# Mutating an antibody Fv against a PqqD family chaperone

Our target is a PqqD family peptide modification chaperone from Actinomycetota.

Target sequence: MKTADDRAVEWVDDEAVVLNPETGDLHYLNAQAAIVYALILEHGYEGGLAEARRMFGAEKGFEGQLAELLADMVERGLLVDG

Starting Fv, numbered sequentially along each chain: VH: EVQLQQSGPELVKPGASVKVSCKASGYTFTSYLIYWVKQNHGESLEWIAYIVPASGDSFYNQKFQGKATVTLDKSSSTAFMHLNSLTSEDSAVYYCARVNPVSNFWGQGTLVTVSA VL: QAVVTQESALTTSPGETVTLTCRSSTGAITKSVSVNWVQEKPDHLFSGLIGVRNYRFPGVPARFSGSLTGDKAVLTITGAQTEDEAIYFCALSHKGRWVFGGGTKLTVL

Folding the sequences together gives this model.
């Protein structure tokens, strides 16, 4: 898995809006999703997940939330097979 | 490797304008914000503006409204800051920085000296 | 506008724990305020240390940590080293707009 190429991102503090310039689709990311996405951009998929778990892993239900976030990102085309 | 290469030092007269460039490489230009920061003579820092390469939208500190204009060129992955109507108060080092919630990476700075 | 206040200077010794503080004139620094910590070493060399939610950036030594304590943000250096002699700025962010503190000059003797 990797982040899709050529995505345009507008960050505001710890939230984001991601634009797919080819389709015109806009995807809002709340704070937790935006931070996970930023970590994957910075470190790659596996490195980003390791950092996300270090940052949030003690919070109740995080692994379930992470699975939902990642599935949503794949569905929206923010994460792709690499 | 990530690089932000800023243009060289400027020595200018009061009333002139200057344009500082910040060329980005080693990452996807549209995936991060570009911030501009002034370092004053006493080493204090002030945020000037940021620009969103994705949209071209820019946001300014009210103090720098009318003084600074930030722009970019996606095709060259370069951000620009234009300072107009320069006075000695504008003499400073100016930085660009690549920013998202989990990263900020700074350029080397551009010295601007305004001297009569 | 907000005024962000830091100690102007602190002196410590190698191996000691030192804390740097960052306060806002507009109220307590809560989890809703994004806090960034930046290090300036000689000849205008700036490096990010700590970002939102006290995330320590890659490559930043583990002795650096950020926290919120009472109504202020704190940067802690646990076991300071001589190379930590630098100026440390906090920047508070609201809707992407940064306000810098005055910076703390840390001397390590």
């Amino acid at each position: 898995m990797k982040t899709a190429d050529d995505r345009a991102v507008e960050w505001v503090d710890d939230e984001a809006v991601v634009l797919n310039p080819e389709t015109g689709d806009l995807h809002y990311l709340n704070a937790q999703a935006a931070i996970v996405y930023a970590l994957i951009l910075e470190h790659g998929y596996e490195g980003g997940l390791a950092e996300a778990r270090r940052m949030f892993g003690a919070e109740k239900g995080f692994e379930g939330q992470l699975a939902e976030l990642l599935a949503d990102m794949v569905e929206r085309g923010l994460l792709v097979d690499g | 490797e990530v690089q932000l290469q800023q243009s060289g030092p400027e020595l200018v007269k009061p009333g002139a304008s200057v344009k500082v460039s910040c060329k980005a490489s080693g990452y996807t230009f549209t995936s991060y914000l570009i911030y501009w920061v002034k370092q004053n003579h006493g080493e204090s820092l002030e945020w000037i503006a940021y620009i969103v390469p994705a949209s071209g939208d820019s946001f300014y500190n009210q103090k720098f409204q009318g003084k600074a204009t930030v722009t970019l060129d996606k095709s060259s992955s370069t951000a620009f800051m234009h300072l107009n109507s320069l006075t000695s108060e504008d003499s400073a080092v100016y930085y660009c920085a690549r920013v998202n919630p989990v990263s900020n990476f700074w350029g080397q700075g551009t010295l601007v000296t305004v001297s009569a | 506008q907000a005024v962000v206040t830091q100690e102007s200077a602190l002196t410590t010794s190698p191996g000691e724990t030192v804390t740097l503080t960052c306060r806002s004139s507009t109220g307590a620094i809560t989890k809703s305020v994004s806090v960034n910590w930046v290090q300036e070493k000689p000849d205008h060399l700036f490096s990010g240390l700590i970002g939102v939610r006290n995330y320590r950036f890659p490559g930043v030594p583990a002795r650096f940590s950020g926290s919120l304590t009472g109504d202020k943000a704190v940067l802690t250096i646990t076991g300071a080293q001589t190379e930590d002699e630098a100026i440390y700025f906090c920047a508070l962010s609201h809707k992407g707009r940064w306000v810098f503190g005055g910076g703390t000059k840390l001397t390590v003797l």

Every structure and outcome here is a computed prediction, and no affinity has been measured.

## 1. Heavy-chain R98I + light-chain S93G

According to the prediction, this mutant is far worse at holding the target. Heavy-chain R98, in CDR-H3, forms a salt bridge with target E42, and light-chain S93, in CDR-L3, hydrogen-bonds to target D13. Neither new side chain can do those jobs, which may explain the drop. The mutant's placement is too uncertain to describe contacts.

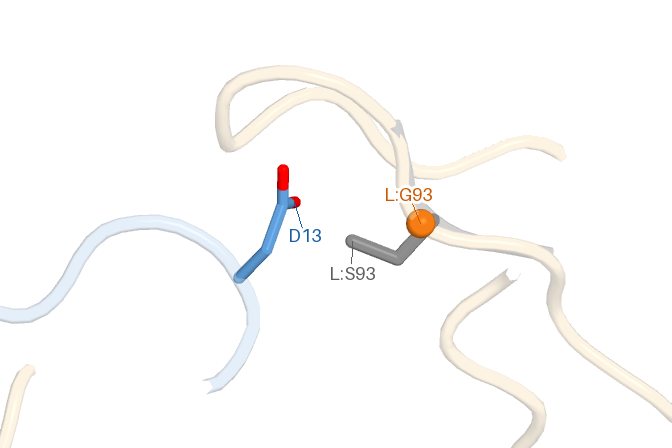
Light-chain S93G near target D13, with the old side chain gray, the new one orange and target residues blue. The close-ups each come from a single predicted structure, whose polar contacts are dashed; only those that persist from model to model count as bonds in the text.

## 2. Heavy-chain Y32R + light-chain V52T

With the working design as our baseline, this pair lowers predicted affinity. Locally, it looks appealing: heavy-chain R32 turns a hydrogen bond with target E42 into a salt bridge, and light-chain T52 adds a hydrogen bond to target D14. But heavy-chain T30 and S31 lose contacts with target A8 and R7, perhaps outweighing those gains.

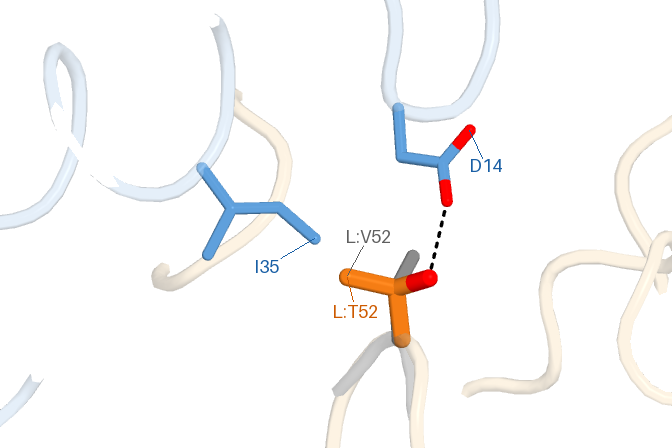
Light-chain V52T with target D14 and I35.

## 3. Heavy-chain S31H

Swapping in S31H leaves us a stronger predicted binder. This CDR-H1 position keeps its hydrogen bonds with target R7 and W11, while histidine also reaches the backbone of target D5 and leans against L41. A larger ring that can still hydrogen-bond seems to suit the spot. We carry S31H forward.

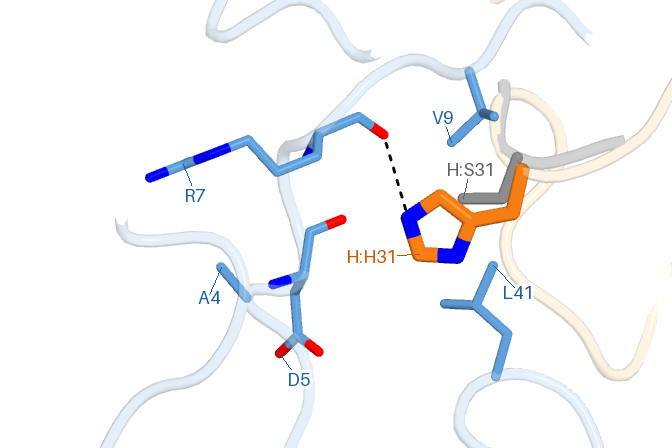
Heavy-chain S31H with target A4, D5, R7, V9 and L41.

## 4. Heavy-chain V52D + light-chain R53T

What this mutant does to predicted binding is reduce it sharply. Heavy-chain V52 rests against target E10, whereas aspartate only grazes it and brings a like charge. Light-chain R53 lies against target M55, and the shorter threonine makes no lasting contact. Either repulsion or lost reach could be responsible.

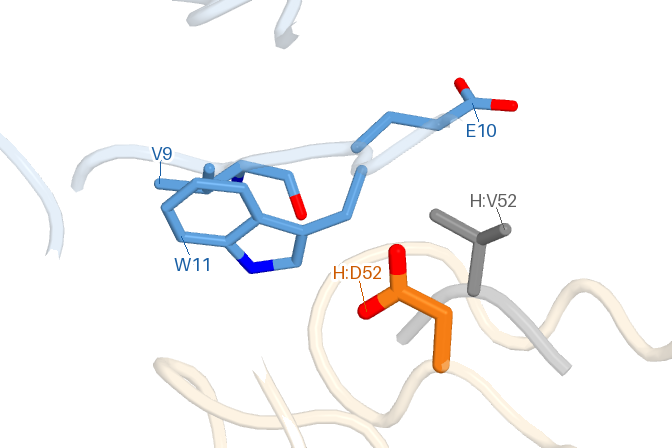
Heavy-chain V52D with target V9, E10 and W11.

## 5. Heavy-chain T30V + light-chain Y55H

The prediction makes this pair about as good at holding the target as the working design. Heavy-chain V30 settles against target A8 and bonds backbone to backbone with V9. Light-chain H55 keeps tyrosine's packing with target L39, E51 and M55 but drops the hydrogen bond to H43. Gains and losses may cancel, and we keep neither mutation.

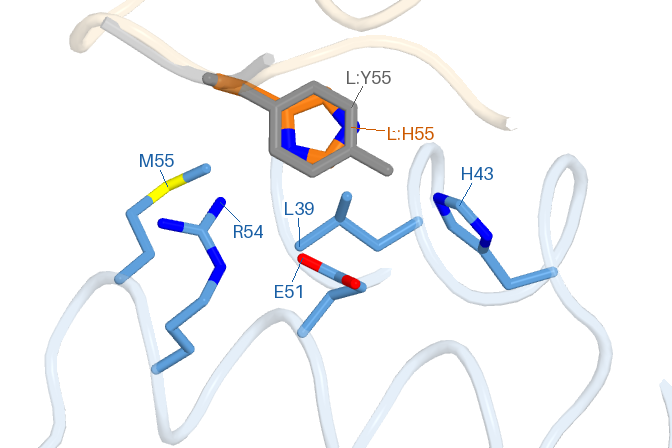
Light-chain Y55H with target L39, H43, E51, R54 and M55.

## 6. Light-chain K95N + G96N

Against our baseline, these mutations raise predicted affinity. Both CDR-L3 positions keep their backbone hydrogen bonds to target D13. Where glycine had no side chain, N96 now hydrogen-bonds to the backbone of target W11 and D13 and touches V12. An amide suits exposed backbone, though we cannot separate its effect from that of K95N. Both join the working design.

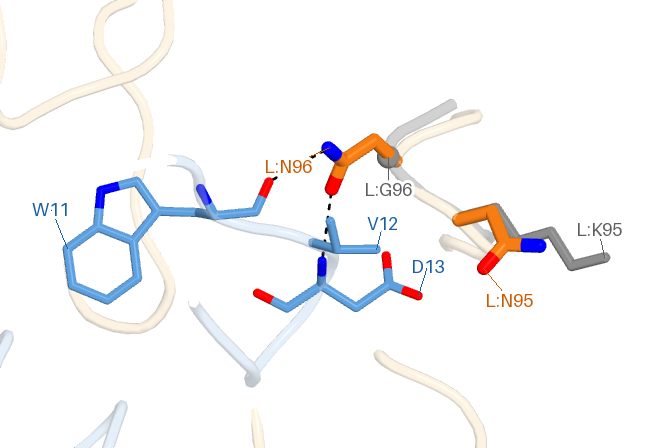
Light-chain K95N + G96N with target W11, V12 and D13.

## 7. Heavy-chain P101F + light-chain Y55M

Putting these in leaves a much weaker predicted binder. Heavy-chain F101 touches more than proline did, extending to target D13, A34 and I35. However, light-chain M55 loses tyrosine's hydrogen bonds to target H43 and E51 and its packing with L39. Light-chain V52 also loses target D14 and I35, so the bulky phenylalanine may be pushing its neighbors away.

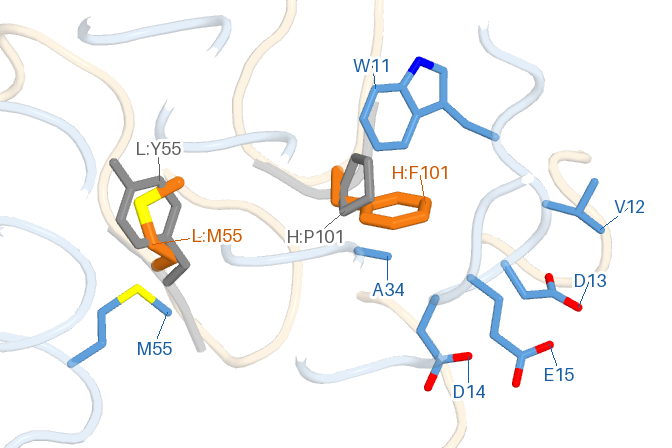
Heavy-chain P101F + light-chain Y55M with target W11, D13, D14, A34 and M55.

## 8. Heavy-chain N100Y + light-chain R53M

The effect on predicted binding is a large reduction. Heavy-chain Y100 simply touches target W11, as asparagine did. Light-chain M53 gives up arginine's salt bridge with target D14 and its packing against I35, M55 and F56. Heavy-chain Y32 also loses its bond to target E42. Those losses plausibly contribute, but we cannot apportion them between the mutations.

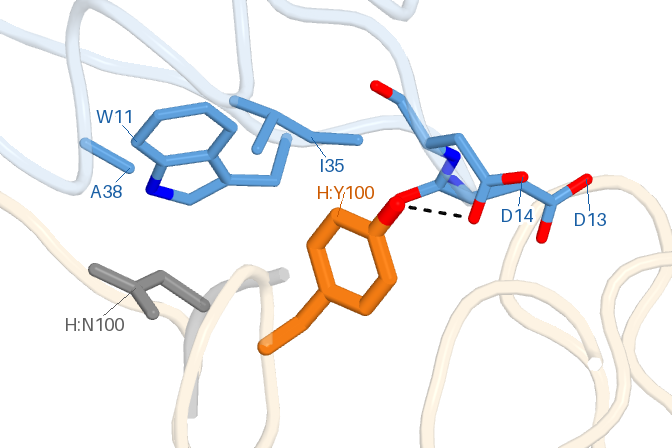
Heavy-chain N100Y with target W11, D13, D14, I35 and A38.

## 9. Heavy-chain A54N + light-chain H94Y

By the prediction, this mutant holds the target essentially no better or worse. Heavy-chain position 54 still meets target A8, and light-chain position 94 still just brushes target D13. The larger side chains find no new partners, and the working design stands.

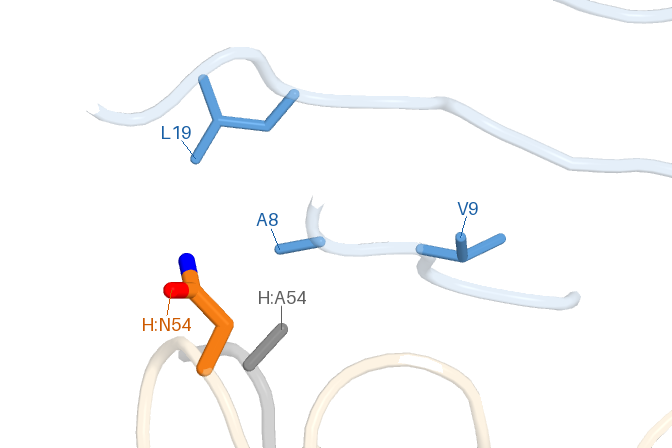
Heavy-chain A54N with target A8, V9 and L19.

## 10. Light-chain H94R + N96R

Relative to the working design, these arginines lower predicted affinity. Light-chain R94 stays on the fringe of target D13. Light-chain R96 gains a salt bridge with target E10 but loses asparagine's side-chain bonds to the backbone of target W11 and D13. That suggests the backbone bonds are worth more here than a charge pair.

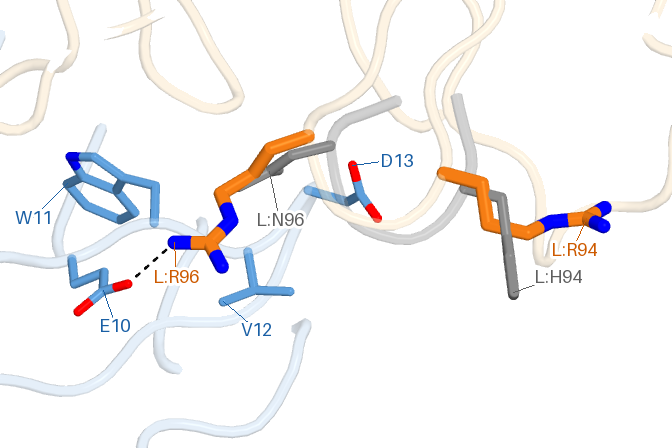
Light-chain H94R + N96R with target E10, W11, V12 and D13.

## 11. Heavy-chain Y32F + light-chain R56Y

This swap leaves a roughly equal predicted binder. Without its hydroxyl, heavy-chain F32 cannot hydrogen-bond to target E42. Meanwhile, light-chain Y56 replaces a like-charge encounter with target R54 by a hydrogen bond, and nestles against R54 and M55. One change may offset the other, and we take neither forward.

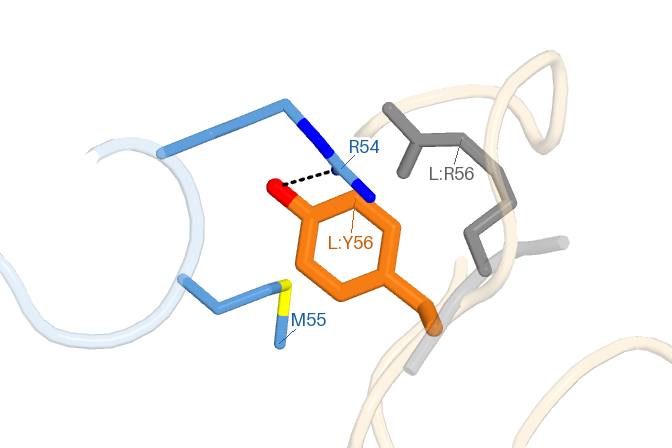
Light-chain R56Y with target R54 and M55.

## 12. Light-chain S32D

What S32D does to predicted binding is essentially nothing. Neither serine nor aspartate at this CDR-L1 position keeps contact with the target, so the added charge apparently goes unnoticed. We keep serine.

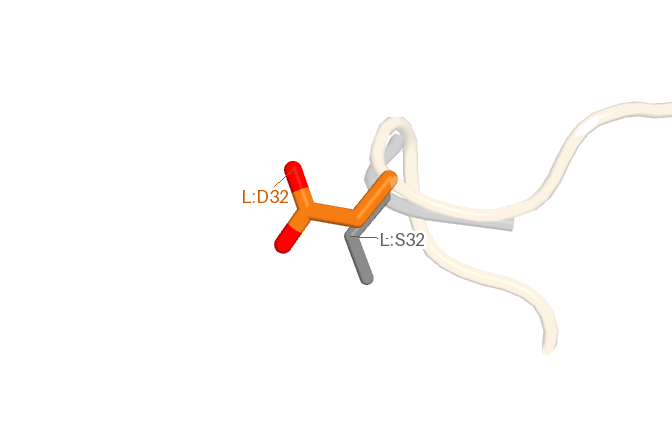
Light-chain S32D, with no target residue close enough to draw.

## 13. Heavy-chain A54G + light-chain S34T

According to the prediction, this pair makes the Fv better at holding the target. The mutated positions hardly explain it: heavy-chain G54 only skims target A8, and light-chain T34 only skims D13. Heavy-chain T30 does gain contacts with target R7, A8 and V9, so removing a methyl group may let the loops settle closer. We keep both mutations.

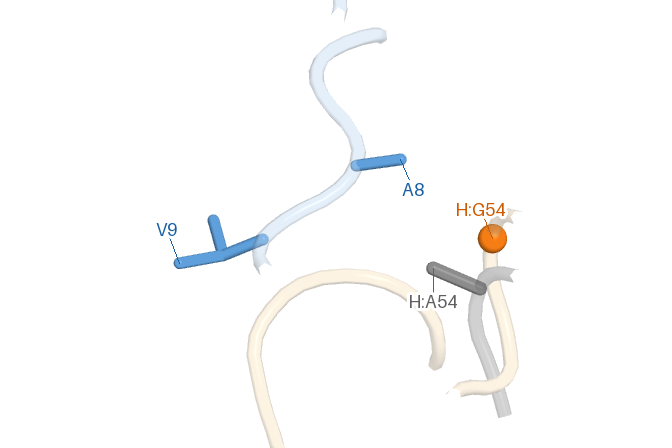
Heavy-chain A54G with target A8 and V9.

## 14. Heavy-chain D57R + N100I

From this new baseline, the pair raises predicted affinity. Heavy-chain D57 had no stable partner, while arginine forms a salt bridge with target E10. Heavy-chain I100 keeps target W11 and adds packing against A38 and E42. Opposite charge and a branched nonpolar side chain both make chemical sense, and either could be helping. Both go forward.

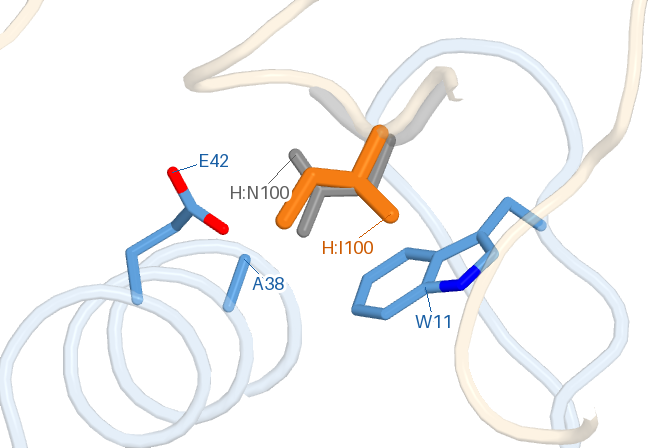
Heavy-chain N100I with target W11, A38 and E42.

## 15. Heavy-chain V99Y + light-chain R53I

Swapping these in leaves a weaker predicted binder. Heavy-chain Y99 reaches the backbone of target D13 with a hydrogen bond that valine could not make. Light-chain I53, though, loses arginine's contacts with target I35 and F56. As with threonine and methionine, the replacement fails to engage the target, which may outweigh the new bond.

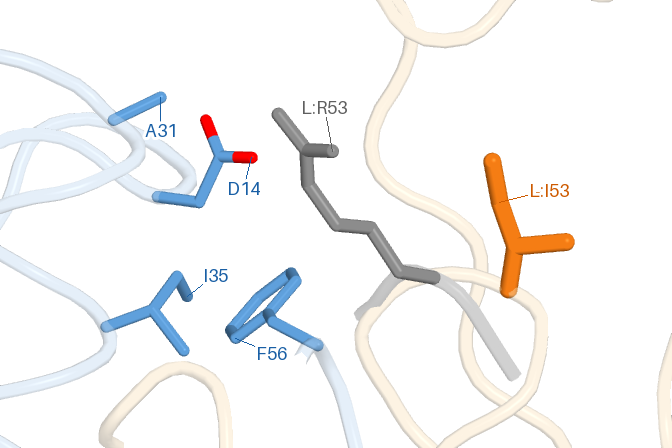
Light-chain R53I with target D14, A31, I35 and F56.

## 16. Heavy-chain Y32N + L33W

What this mutant does to predicted binding is cut it severely. Heavy-chain N32 loses tyrosine's hydrogen bond and packing with target E42. Heavy-chain W33 adds target E10 to leucine's contact with W11, but heavy-chain T30 and H31 lose bonds to the backbone of target R7, V9 and A4. We might infer that CDR-H1 has been nudged out of place.

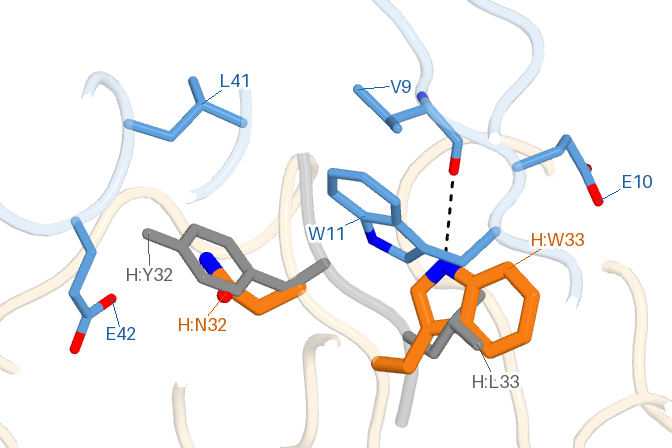
Heavy-chain Y32N + L33W with target V9, E10, W11, L41 and E42.

## What this target wants

Our best design is mutant 14, carrying heavy-chain S31H + A54G + D57R + N100I and light-chain S34T + K95N + G96N. It is predicted to bind far better than the starting Fv, with a confidently modelled interface.

Final sequence: VH: EVQLQQSGPELVKPGASVKVSCKASGYTFTHYLIYWVKQNHGESLEWIAYIVPGSGRSFYNQKFQGKATVTLDKSSSTAFMHLNSLTSEDSAVYYCARVIPVSNFWGQGTLVTVSA VL: QAVVTQESALTTSPGETVTLTCRSSTGAITKSVTVNWVQEKPDHLFSGLIGVRNYRFPGVPARFSGSLTGDKAVLTITGAQTEDEAIYFCALSHNNRWVFGGGTKLTVL

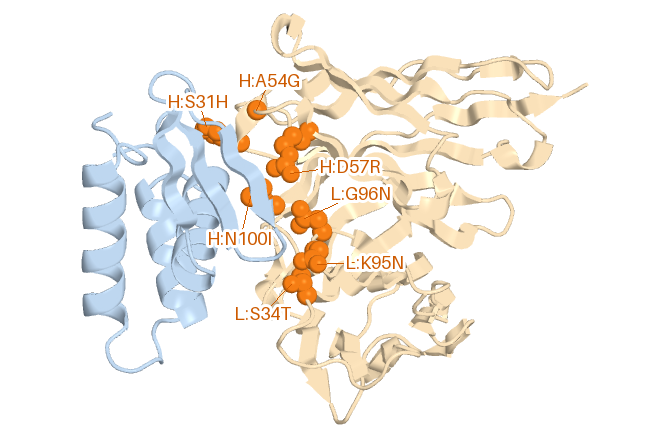
The final complex, with the target pale blue, the binder pale orange and side chains that differ from the start as orange spheres.

The predictions favor hydrogen bonds to the target's backbone between A4 and D13, supplied by heavy-chain T30 and H31 and light-chain N96. Only S31H shows its benefit in isolation, so our other preferences are inferences from pairs.

Around target W11, A38 and L39, they favor moderately sized nonpolar side chains: heavy-chain L33, I100, P101 and V102. Target acids suit positive or hydrogen-bonding partners, with heavy-chain R57 facing E10, heavy-chain R98, Y32 and S103 facing E42, and light-chain S93 facing D13. Along the target's helices, the predictions favor long light-chain R53 against I35 and F56, and an aromatic ring at light-chain 55 against L39 and M55.

They disfavor the mutants that replace light-chain R53 or heavy-chain R98, put an acid beside target E10, or bring large aromatics into heavy-chain 33, 100 or 101. Above all, they caution against gaining a salt bridge or extra packing at the cost of existing bonds to the target's backbone.